Substitutions in a minibinder against a PC4 domain protein

The target is a Eubacteriales protein containing a transcriptional coactivator p15 (PC4) C-terminal domain, and the sequence used may be just one domain of it. Its site combines an exposed β-strand, the adjoining loops and a largely hydrophobic helix face.

Target sequence: MAQITKHRGDKETFVVQIQYRQNATWQGKVTWADKDETKSFRSALELIKLIDSALDESESTVSQND

Starting binder, 82 residues: SPPPRVFTLFMTIFDENGNVLARFRGTIEFDADGRAVIDAANIEDPNERLRIEADLRTGALRVEAPASHEPVFRALRAEAAQ

Modelled complex:
Amino acid sequence: MAQITKHRGDKETFVVQIQYRQNATWQGKVTWADKDETKSFRSALELIKLIDSALDESESTVSQND
Amino acid sequence: SPPPRVFTLFMTIFDENGNVLARFRGTIEFDADGRAVIDAANIEDPNERLRIEADLRTGALRVEAPASHEPVFRALRAEAAQ
């Protein structure tokens, strides 16, 4: 297996697992590769919102108001 | 206006037994208007493409998905039709 050298793109990578479910909902898990954090989603929209939310928290946690 | 934010997305589709059915690789892009676009292709067949456009302000989805792996993409199309 080739060893992957970390770059800025690795910090910005999401790995999604889509698990088939009866009654046709898009369900699975999303992992933010750099943080090794995994969350579950129950729809495609929720998946996208989870990614958006994770990026917001990463970008804005440094500057904290009183 | 700020530049668009584009991130790498790897998507693995599983069957009921936990076996891999397909792998897609592509991007998710967020713009300043509250929209997001997933644009990905099957790693083993780049002509099989998946595009999901989301409006995060309204919750609206628009989907262009391959005919393959129907239970997964049928669910996605059904969500977008709501």
């Amino acid at each position: 297996m080739a060893q992957i050298t970390k770059h800025r793109g690795d910090k910005e990578t999401f790995v999604v697992q889509i698990q088939y479910r009866q009654n046709a909902t898009w369900q699975g898990k999303v992992t933010w590769a750099d943080k090794d954090e995994t969350k579950s989603f129950r729809s495609a929209l929720e998946l996208i919102k989870l990614i958006d939310s994770a990026l917001d928290e990463s970008e804005s946690t440094v500057s904290q108001n009183d | 206006s700020p530049p668009p934010r584009v991130f790498t997305l790897f998507m693995t589709i599983f069957d009921e037994n936990g076996n891999v059915l397909a792998r897609f690789r592509g991007t998710i892009e967020f713009d300043a208007d509250g929209r997001a676009v997933i644009d990905a292709a099957n790693i083993e067949d780049p002509n099989e493409r998946l595009r999901i456009e989301a409006d995060l302000r309204t919750g609206a989805l628009r989907v262009e998905a391959p005919a393959s792996h129907e239970p997964v993409f049928r669910a996605l199309r059904a969500e977008a039709a709501q």

The binder's first strand paired with the target's through the backbones of binder Thr8, Phe10, Thr12 and Phe14. Its other strands covered the target helix around Ile48, and its own helix lay across target Trp26. All structures and outcomes here are predictions, with no measured affinities behind them. Each step was compared with the working design, the best binder up to that point.

The first step, Glu16→Val + Leu61→Ala, left predicted binding unchanged. In a binder loop, valine rested against target Tyr20, which the glutamate had only grazed, while alanine in the fifth strand gave up leucine's contact with target Leu45. The effects may have cancelled, or both may have been minor. Neither substitution was kept.

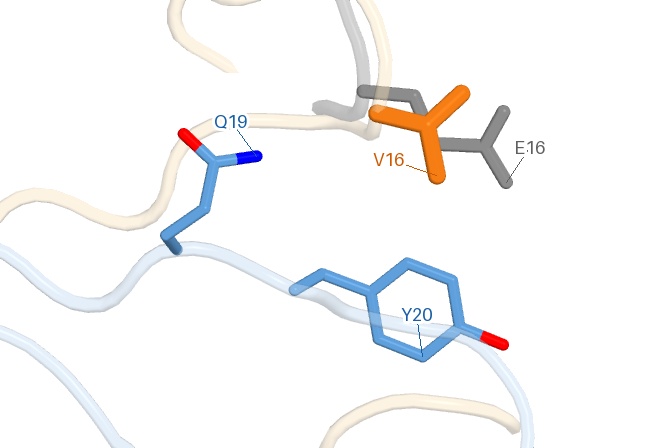
Glu16→Val near target Gln19 and Tyr20, with the old side chain gray, the new one orange and target residues blue. The close-ups each come from a single predicted structure, whose polar contacts are dashed; some don't hold up in repeat predictions, and the text doesn't count them.

Arg5→Lys + Ile52→Ser was predicted to be tolerated, without displacing the working design. Lysine preserved the positive charge in the first strand and the salt bridge to target Asp52. Serine, in the fourth strand, lost isoleucine's contact with target Trp26, suggesting that this part of the cover over the indole was dispensable.

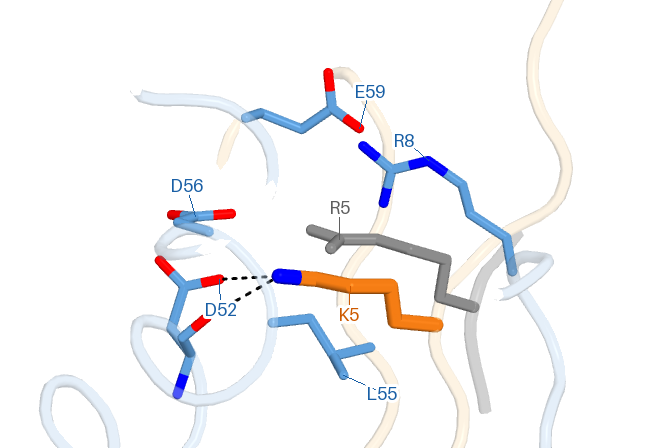
Arg5→Lys with target Arg8, Asp52, Leu55, Asp56 and Glu59.

With Leu9→Ala + Ile28→Leu, predicted affinity decreased. Leu9 had reached from the pairing strand to target Phe14 and Val16, whereas alanine only just reached the former. In the second strand, residue 28 shifted from target Ile48 to Ile51. A gap in the hydrophobic packing at position 9 is a plausible cause, though either substitution could have contributed.

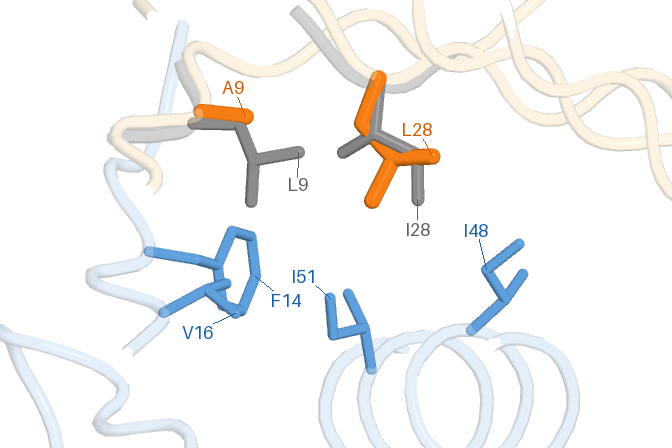
Leu9→Ala + Ile28→Leu with target Phe14, Val16, Ile48 and Ile51.

Ile52→Val + Glu79→Thr was predicted to be harmless but was not retained. The shorter valine only brushed target Trp26 and Ile48. Glu79, on the binder helix, had hydrogen-bonded to the backbone of target Ala44 and Leu45; threonine instead lay against target Thr25 and bonded to the backbone of Trp26. One polar anchor apparently stood in for another.

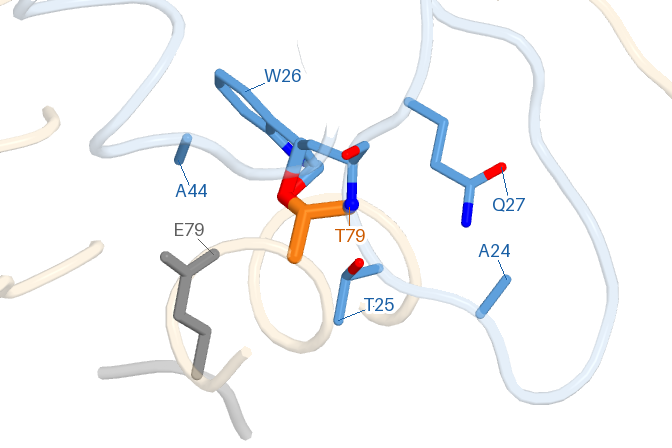
Glu79→Thr near target Thr25, Trp26 and Ala44, with the old binder superposed on the new pose.

Predicted binding was unchanged by Leu61→Val + Ala75→Val. Residue 61 still met target Leu45, and the larger side chain at helix position 75 exchanged target Ala24 for Tyr20 and Trp26 while keeping Thr25. Binder Met11, however, lost target Trp26, and binder Glu79 lost its bond to Leu45. The packing seems to have been redistributed, and the working design stood.

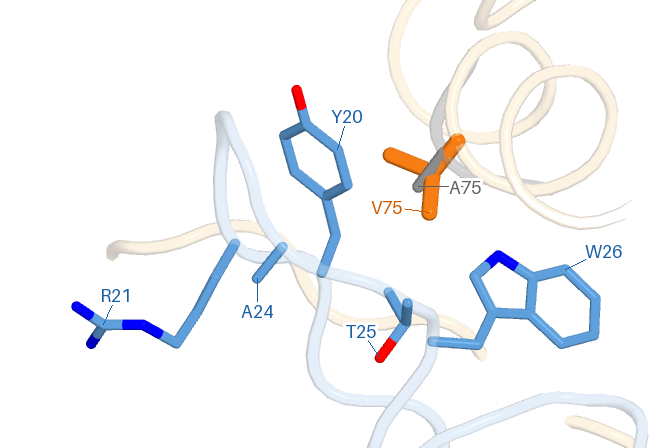
Ala75→Val among target Tyr20, Ala24, Thr25 and Trp26.

Ile28→Ala + Leu76→His was predicted to be damaging. Alanine could not maintain isoleucine's contact with target Ile48. Histidine, on the binder helix, still touched target Trp26 as leucine had, but binder Met11 and Val72 came away from that ring, and binder Ile38 from Ile48. Thinner hydrophobic cover on both patches probably explains the result.

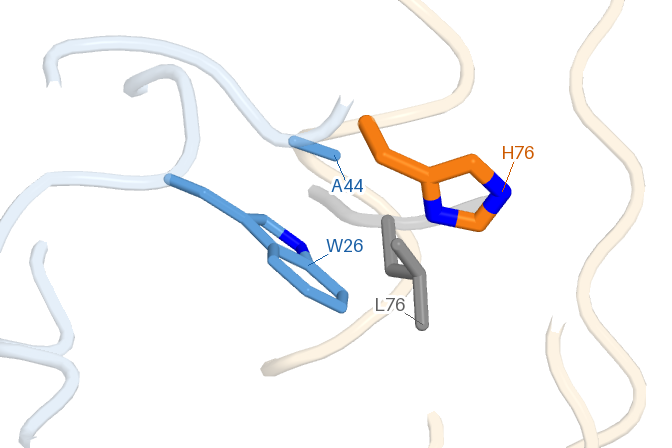
Leu76→His beside target Trp26 and Ala44.

The next step, Arg5→Ile + Gly59→Arg, was predicted to be tolerated and was not carried forward. Isoleucine traded the salt bridge with target Asp52 for contact with target Arg8. In the fifth strand, arginine leaned on target Leu45, which glycine had scarcely reached, but brought its charge close to target Lys49. Added packing may have offset poorer electrostatics.

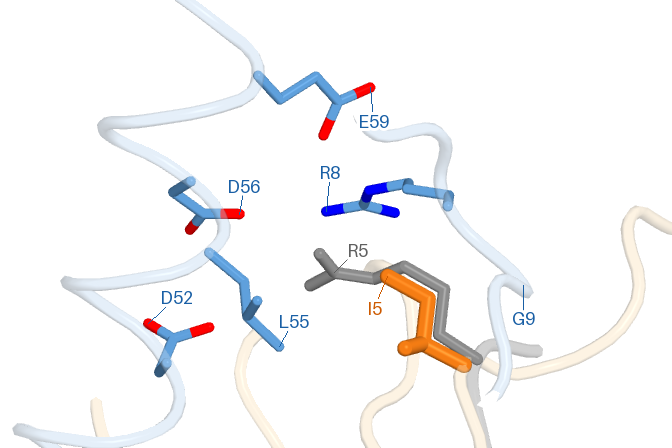
Arg5→Ile near target Arg8, Gly9 and Asp52.

Phe30→Tyr + Ile38→Asn made no appreciable difference to predicted affinity, and neither was kept. The second-strand ring stayed against target Ile48, Ile51 and Asp52, losing Leu55 but adding hydrogen bonds to the backbone of Ile48 and Asp52. Asparagine in the third strand let go of target Ile48, a loss the new bonds may have balanced.

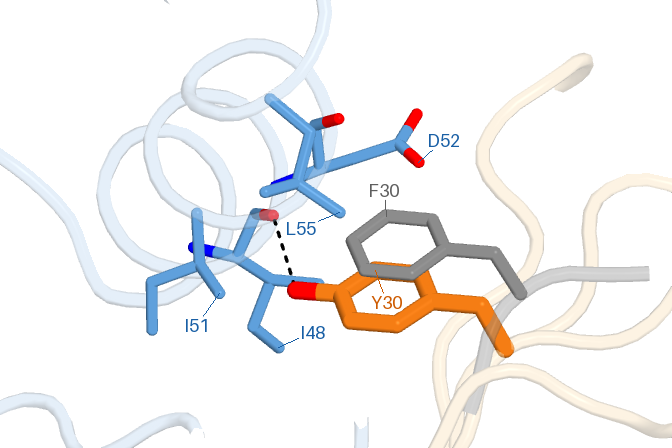
Phe30→Tyr with target Ile48, Ile51, Asp52 and Leu55.

Phe7→Ile + Leu76→Phe was predicted to be harmless. In the first strand, isoleucine met the same target residues as the ring had: Glu12, Phe14 and Leu55. Phenylalanine took over leucine's contact with target Trp26, although binder Val72 lost its own. Both positions appeared to accept another sizeable hydrophobic residue, and the working design stayed as it was.

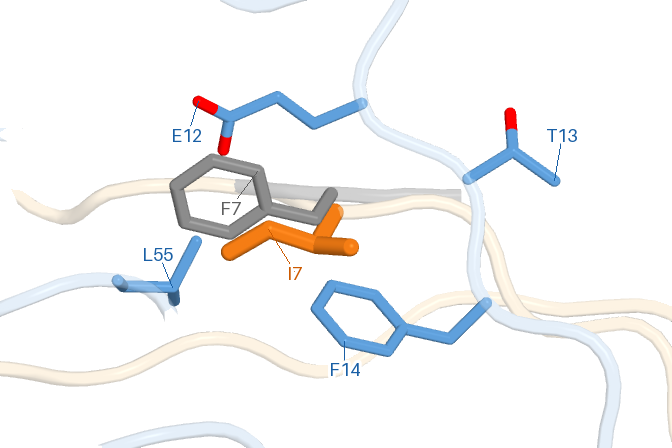
Phe7→Ile with target Glu12, Thr13, Phe14 and Leu55.

Predicted binding was reduced by Leu9→Ala + Phe14→Met. Alanine again lost target Val16 and most of its contact with target Phe14, and binder Ile28 slipped off target Ile48. Methionine, further along the pairing strand, kept the contact with target Gln17 and the backbone bond to Ile18, adding one to Tyr20. That makes the shortening of Leu9 the likelier cause, although it was never tested alone.

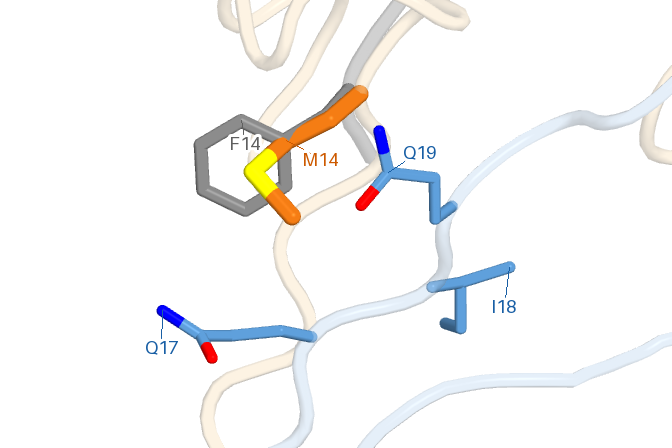
Binder Phe14→Met beside target Gln17, Ile18 and Gln19.

For Phe7→Leu + Leu76→Phe, predicted affinity held level, so the pair was set aside. Leucine retained target Glu12 and Leu55 but missed target Phe14, while the new ring at 76 reached target Ile18 as well as Trp26. The salt bridge from binder Arg5 to target Asp52 also disappeared, another hint that it was not essential.

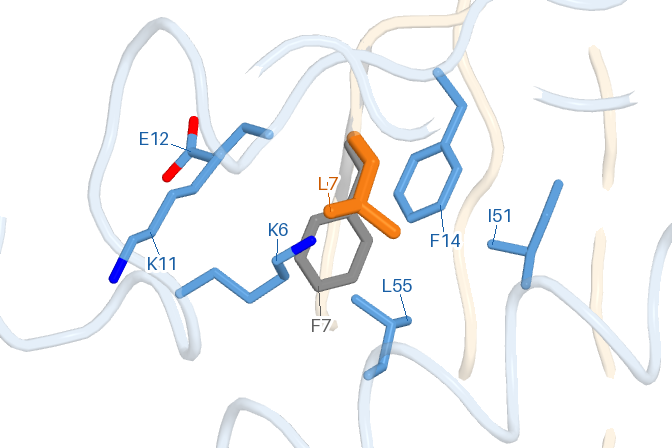
Phe7→Leu near target Glu12, Phe14, Ile51 and Leu55.

Leu9→Arg + Phe14→Tyr was predicted to be harmful. Arginine left target Val16 and lay along target Glu12, Thr13 and Phe14, and neighbouring binder Thr8 lost its backbone bonds to that strand. Tyrosine kept the old ring's partners and added contact with target Val15 and a backbone bond to Val16. Most likely, a long charged side chain in a hydrophobic position loosened one end of the strand pairing.

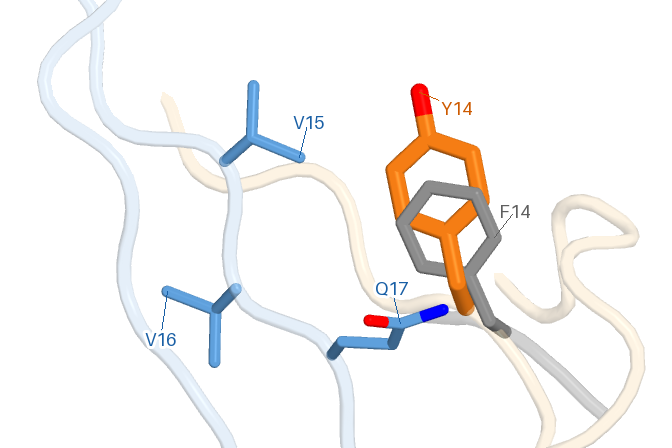
Binder Phe14→Tyr with target Val15, Val16 and Gln17, the old binder superposed on the new pose.

With Ala54→Lys + Glu79→Ala, predicted affinity decreased. Lysine in the fourth strand made fuller contact with target Leu45 and Ile48 than alanine had, but binder Leu61 and Ile28 lost their respective holds on those residues. Ala79 made no lasting contact. A carboxylate suits the free backbone amides at the start of a helix, here target Ala44 and Leu45, so removing it without a replacement bond may have been costly.

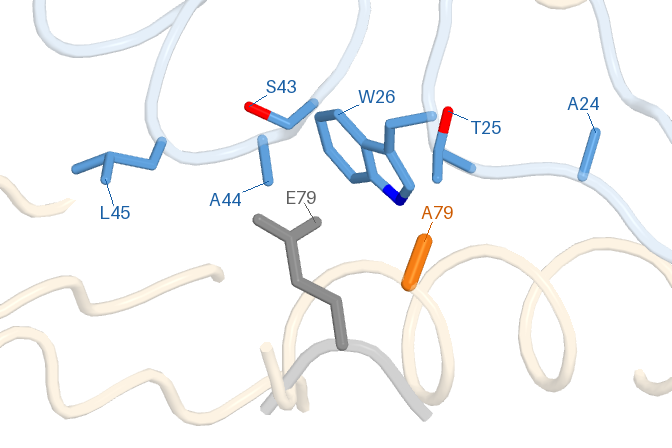
Glu79→Ala near target Trp26, Ser43, Ala44 and Leu45.

Phe7→Tyr + Ile13→Pro was predicted to be advantageous and became the working design. Tyrosine kept target Glu12, Phe14 and Leu55 and also reached Asp10, its hydroxyl plausibly suiting the polar loop beside this hydrophobic patch. Proline, in the same strand, retained little of isoleucine's contact with target Ile18. Binder Ala75 gained target Trp26, while binder Met11, Phe30 and Leu56 lost Trp26, Leu55 and Asp52, respectively. These mixed changes do not clearly explain the gain.

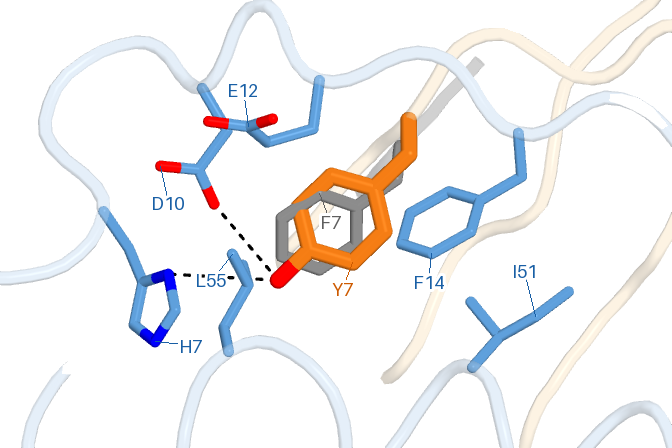
Phe7→Tyr with target Asp10, Glu12, Phe14 and Leu55.

On this new background, Ala75→Gly + Glu79→Trp reduced predicted binding. Glycine lost alanine's contact with target Trp26 and only skimmed Ala24. Tryptophan found no stable partner, forfeiting the glutamate's bonds to target Ala44 and Leu45. The missing polar anchor is again a reasonable explanation, though glycine may also have loosened the binder helix.

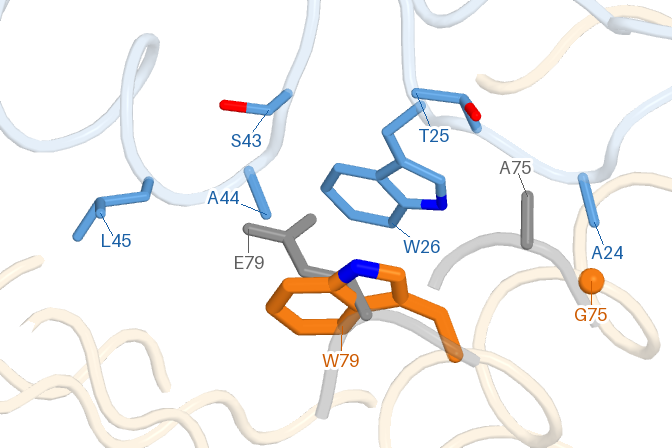
Ala75→Gly + Glu79→Trp near target Ala24, Trp26, Ala44 and Leu45.

With Arg5→Tyr + Pro71→Arg, predicted affinity increased, and both substitutions joined the working design. Tyrosine gave up target His7 and the Asp52 salt bridge to lie against Arg8 and Gly9 in the target loop. Binder Tyr7 now bonded to the backbone of Gly9 in place of touching Asp10. On the binder helix, arginine met target Tyr20 as proline had. A better fit to the loop is the more visible explanation, but Arg71 may share the credit.

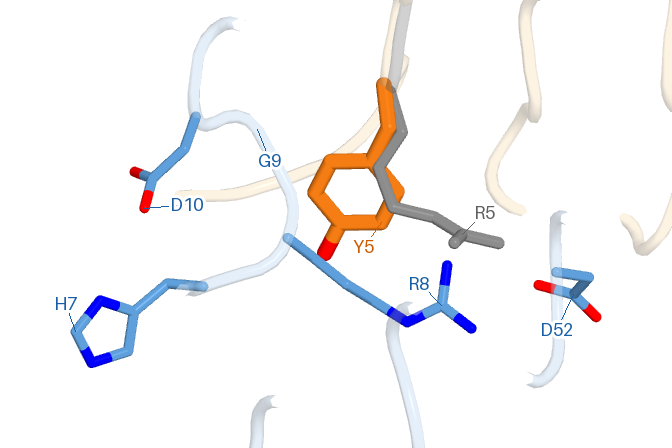
Arg5→Tyr with target His7, Arg8, Gly9, Asp10 and Asp52.

Ile28→His + Ala36→Glu was predicted to be damaging. Histidine kept target Ile51 but lost Ile48. Glutamate, in the third strand, pressed against Ile48 where alanine had hardly touched, and came close to the like-charged target Asp52. Binder Phe30 lost target Ile48, Ile51 and Asp52. Repulsion and disturbed hydrophobic packing probably outweighed the contacts that binder Ala54 and Leu56 gained on the same helix.

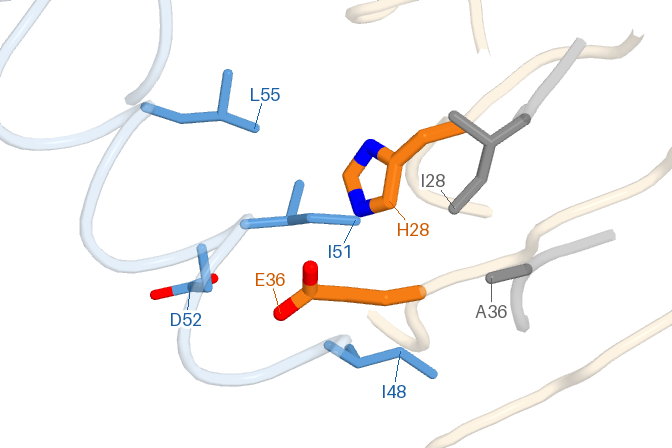
Ile28→His + Ala36→Glu with target Ile48, Ile51, Asp52 and Leu55.

Tyr7→Phe + Val72→Leu reduced predicted binding. Without its hydroxyl, residue 7 no longer bonded to target Gly9, and binder Tyr5 also left Gly9, gaining a bond to target Glu59. Leucine on the binder helix engaged target Tyr20 and Trp26 more fully than valine had, including a backbone hydrogen bond to Trp26, but binder Ala75 lost that ring. The result fits a role for the Tyr7 hydroxyl without isolating it.

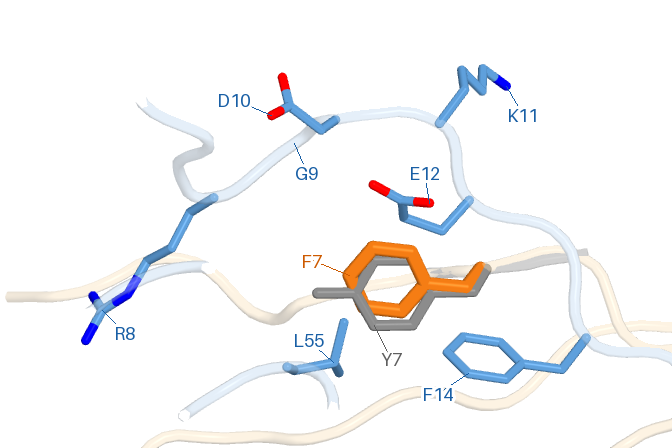
Tyr7→Phe near target Gly9, Asp10, Glu12, Phe14 and Leu55.

The best design overall carried Arg5→Tyr + Phe7→Tyr + Ile13→Pro + Pro71→Arg. Its predicted binding was far better than that of the start, and its interface was modelled with confidence.

Final binder: SPPPYVYTLFMTPFDENGNVLARFRGTIEFDADGRAVIDAANIEDPNERLRIEADLRTGALRVEAPASHERVFRALRAEAAQ

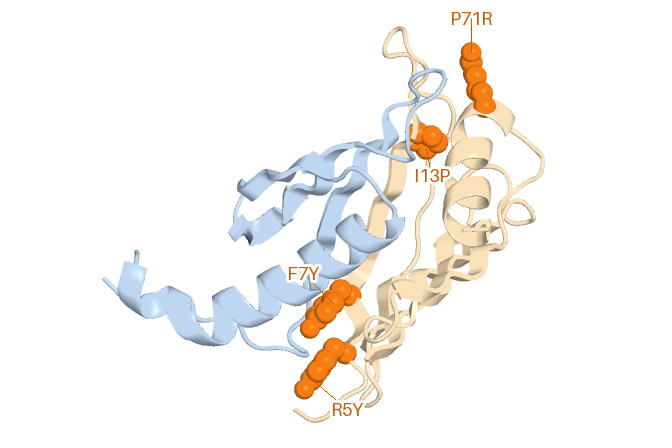
The final complex, with the target pale blue, the binder pale orange and side chains that differ from the start as orange spheres.

For this target, the predictions favor a binder strand whose backbone at positions 8, 10, 12 and 14 pairs with the target from Glu12 to Tyr20, with leucine at 9 filling the space against target Phe14 and Val16. They favor tyrosines at binder positions 5 and 7 beside the target's Arg8 and Gly9, although these arrived together with Arg71 and Pro13, whose separate contributions are unknown. The target helix appears best served by a hydrophobic residue such as isoleucine at binder position 28 and an aromatic ring at 30. Target Trp26 accepts alanine or valine at binder position 75 and leucine or phenylalanine at 76, while position 79 appears to need a side chain that can bond to target backbone, as glutamate and threonine did.

The predictions argue against shrinking or charging binder Leu9, putting a small or polar residue at 28, leaving 79 without a hydrogen bond, and placing an acid near target Asp52. Each of these cautions is inferred from paired substitutions. By comparison, the salt bridge to Asp52 and the contacts of binder positions 38, 52 and 61 could be given up with little net change in predicted binding.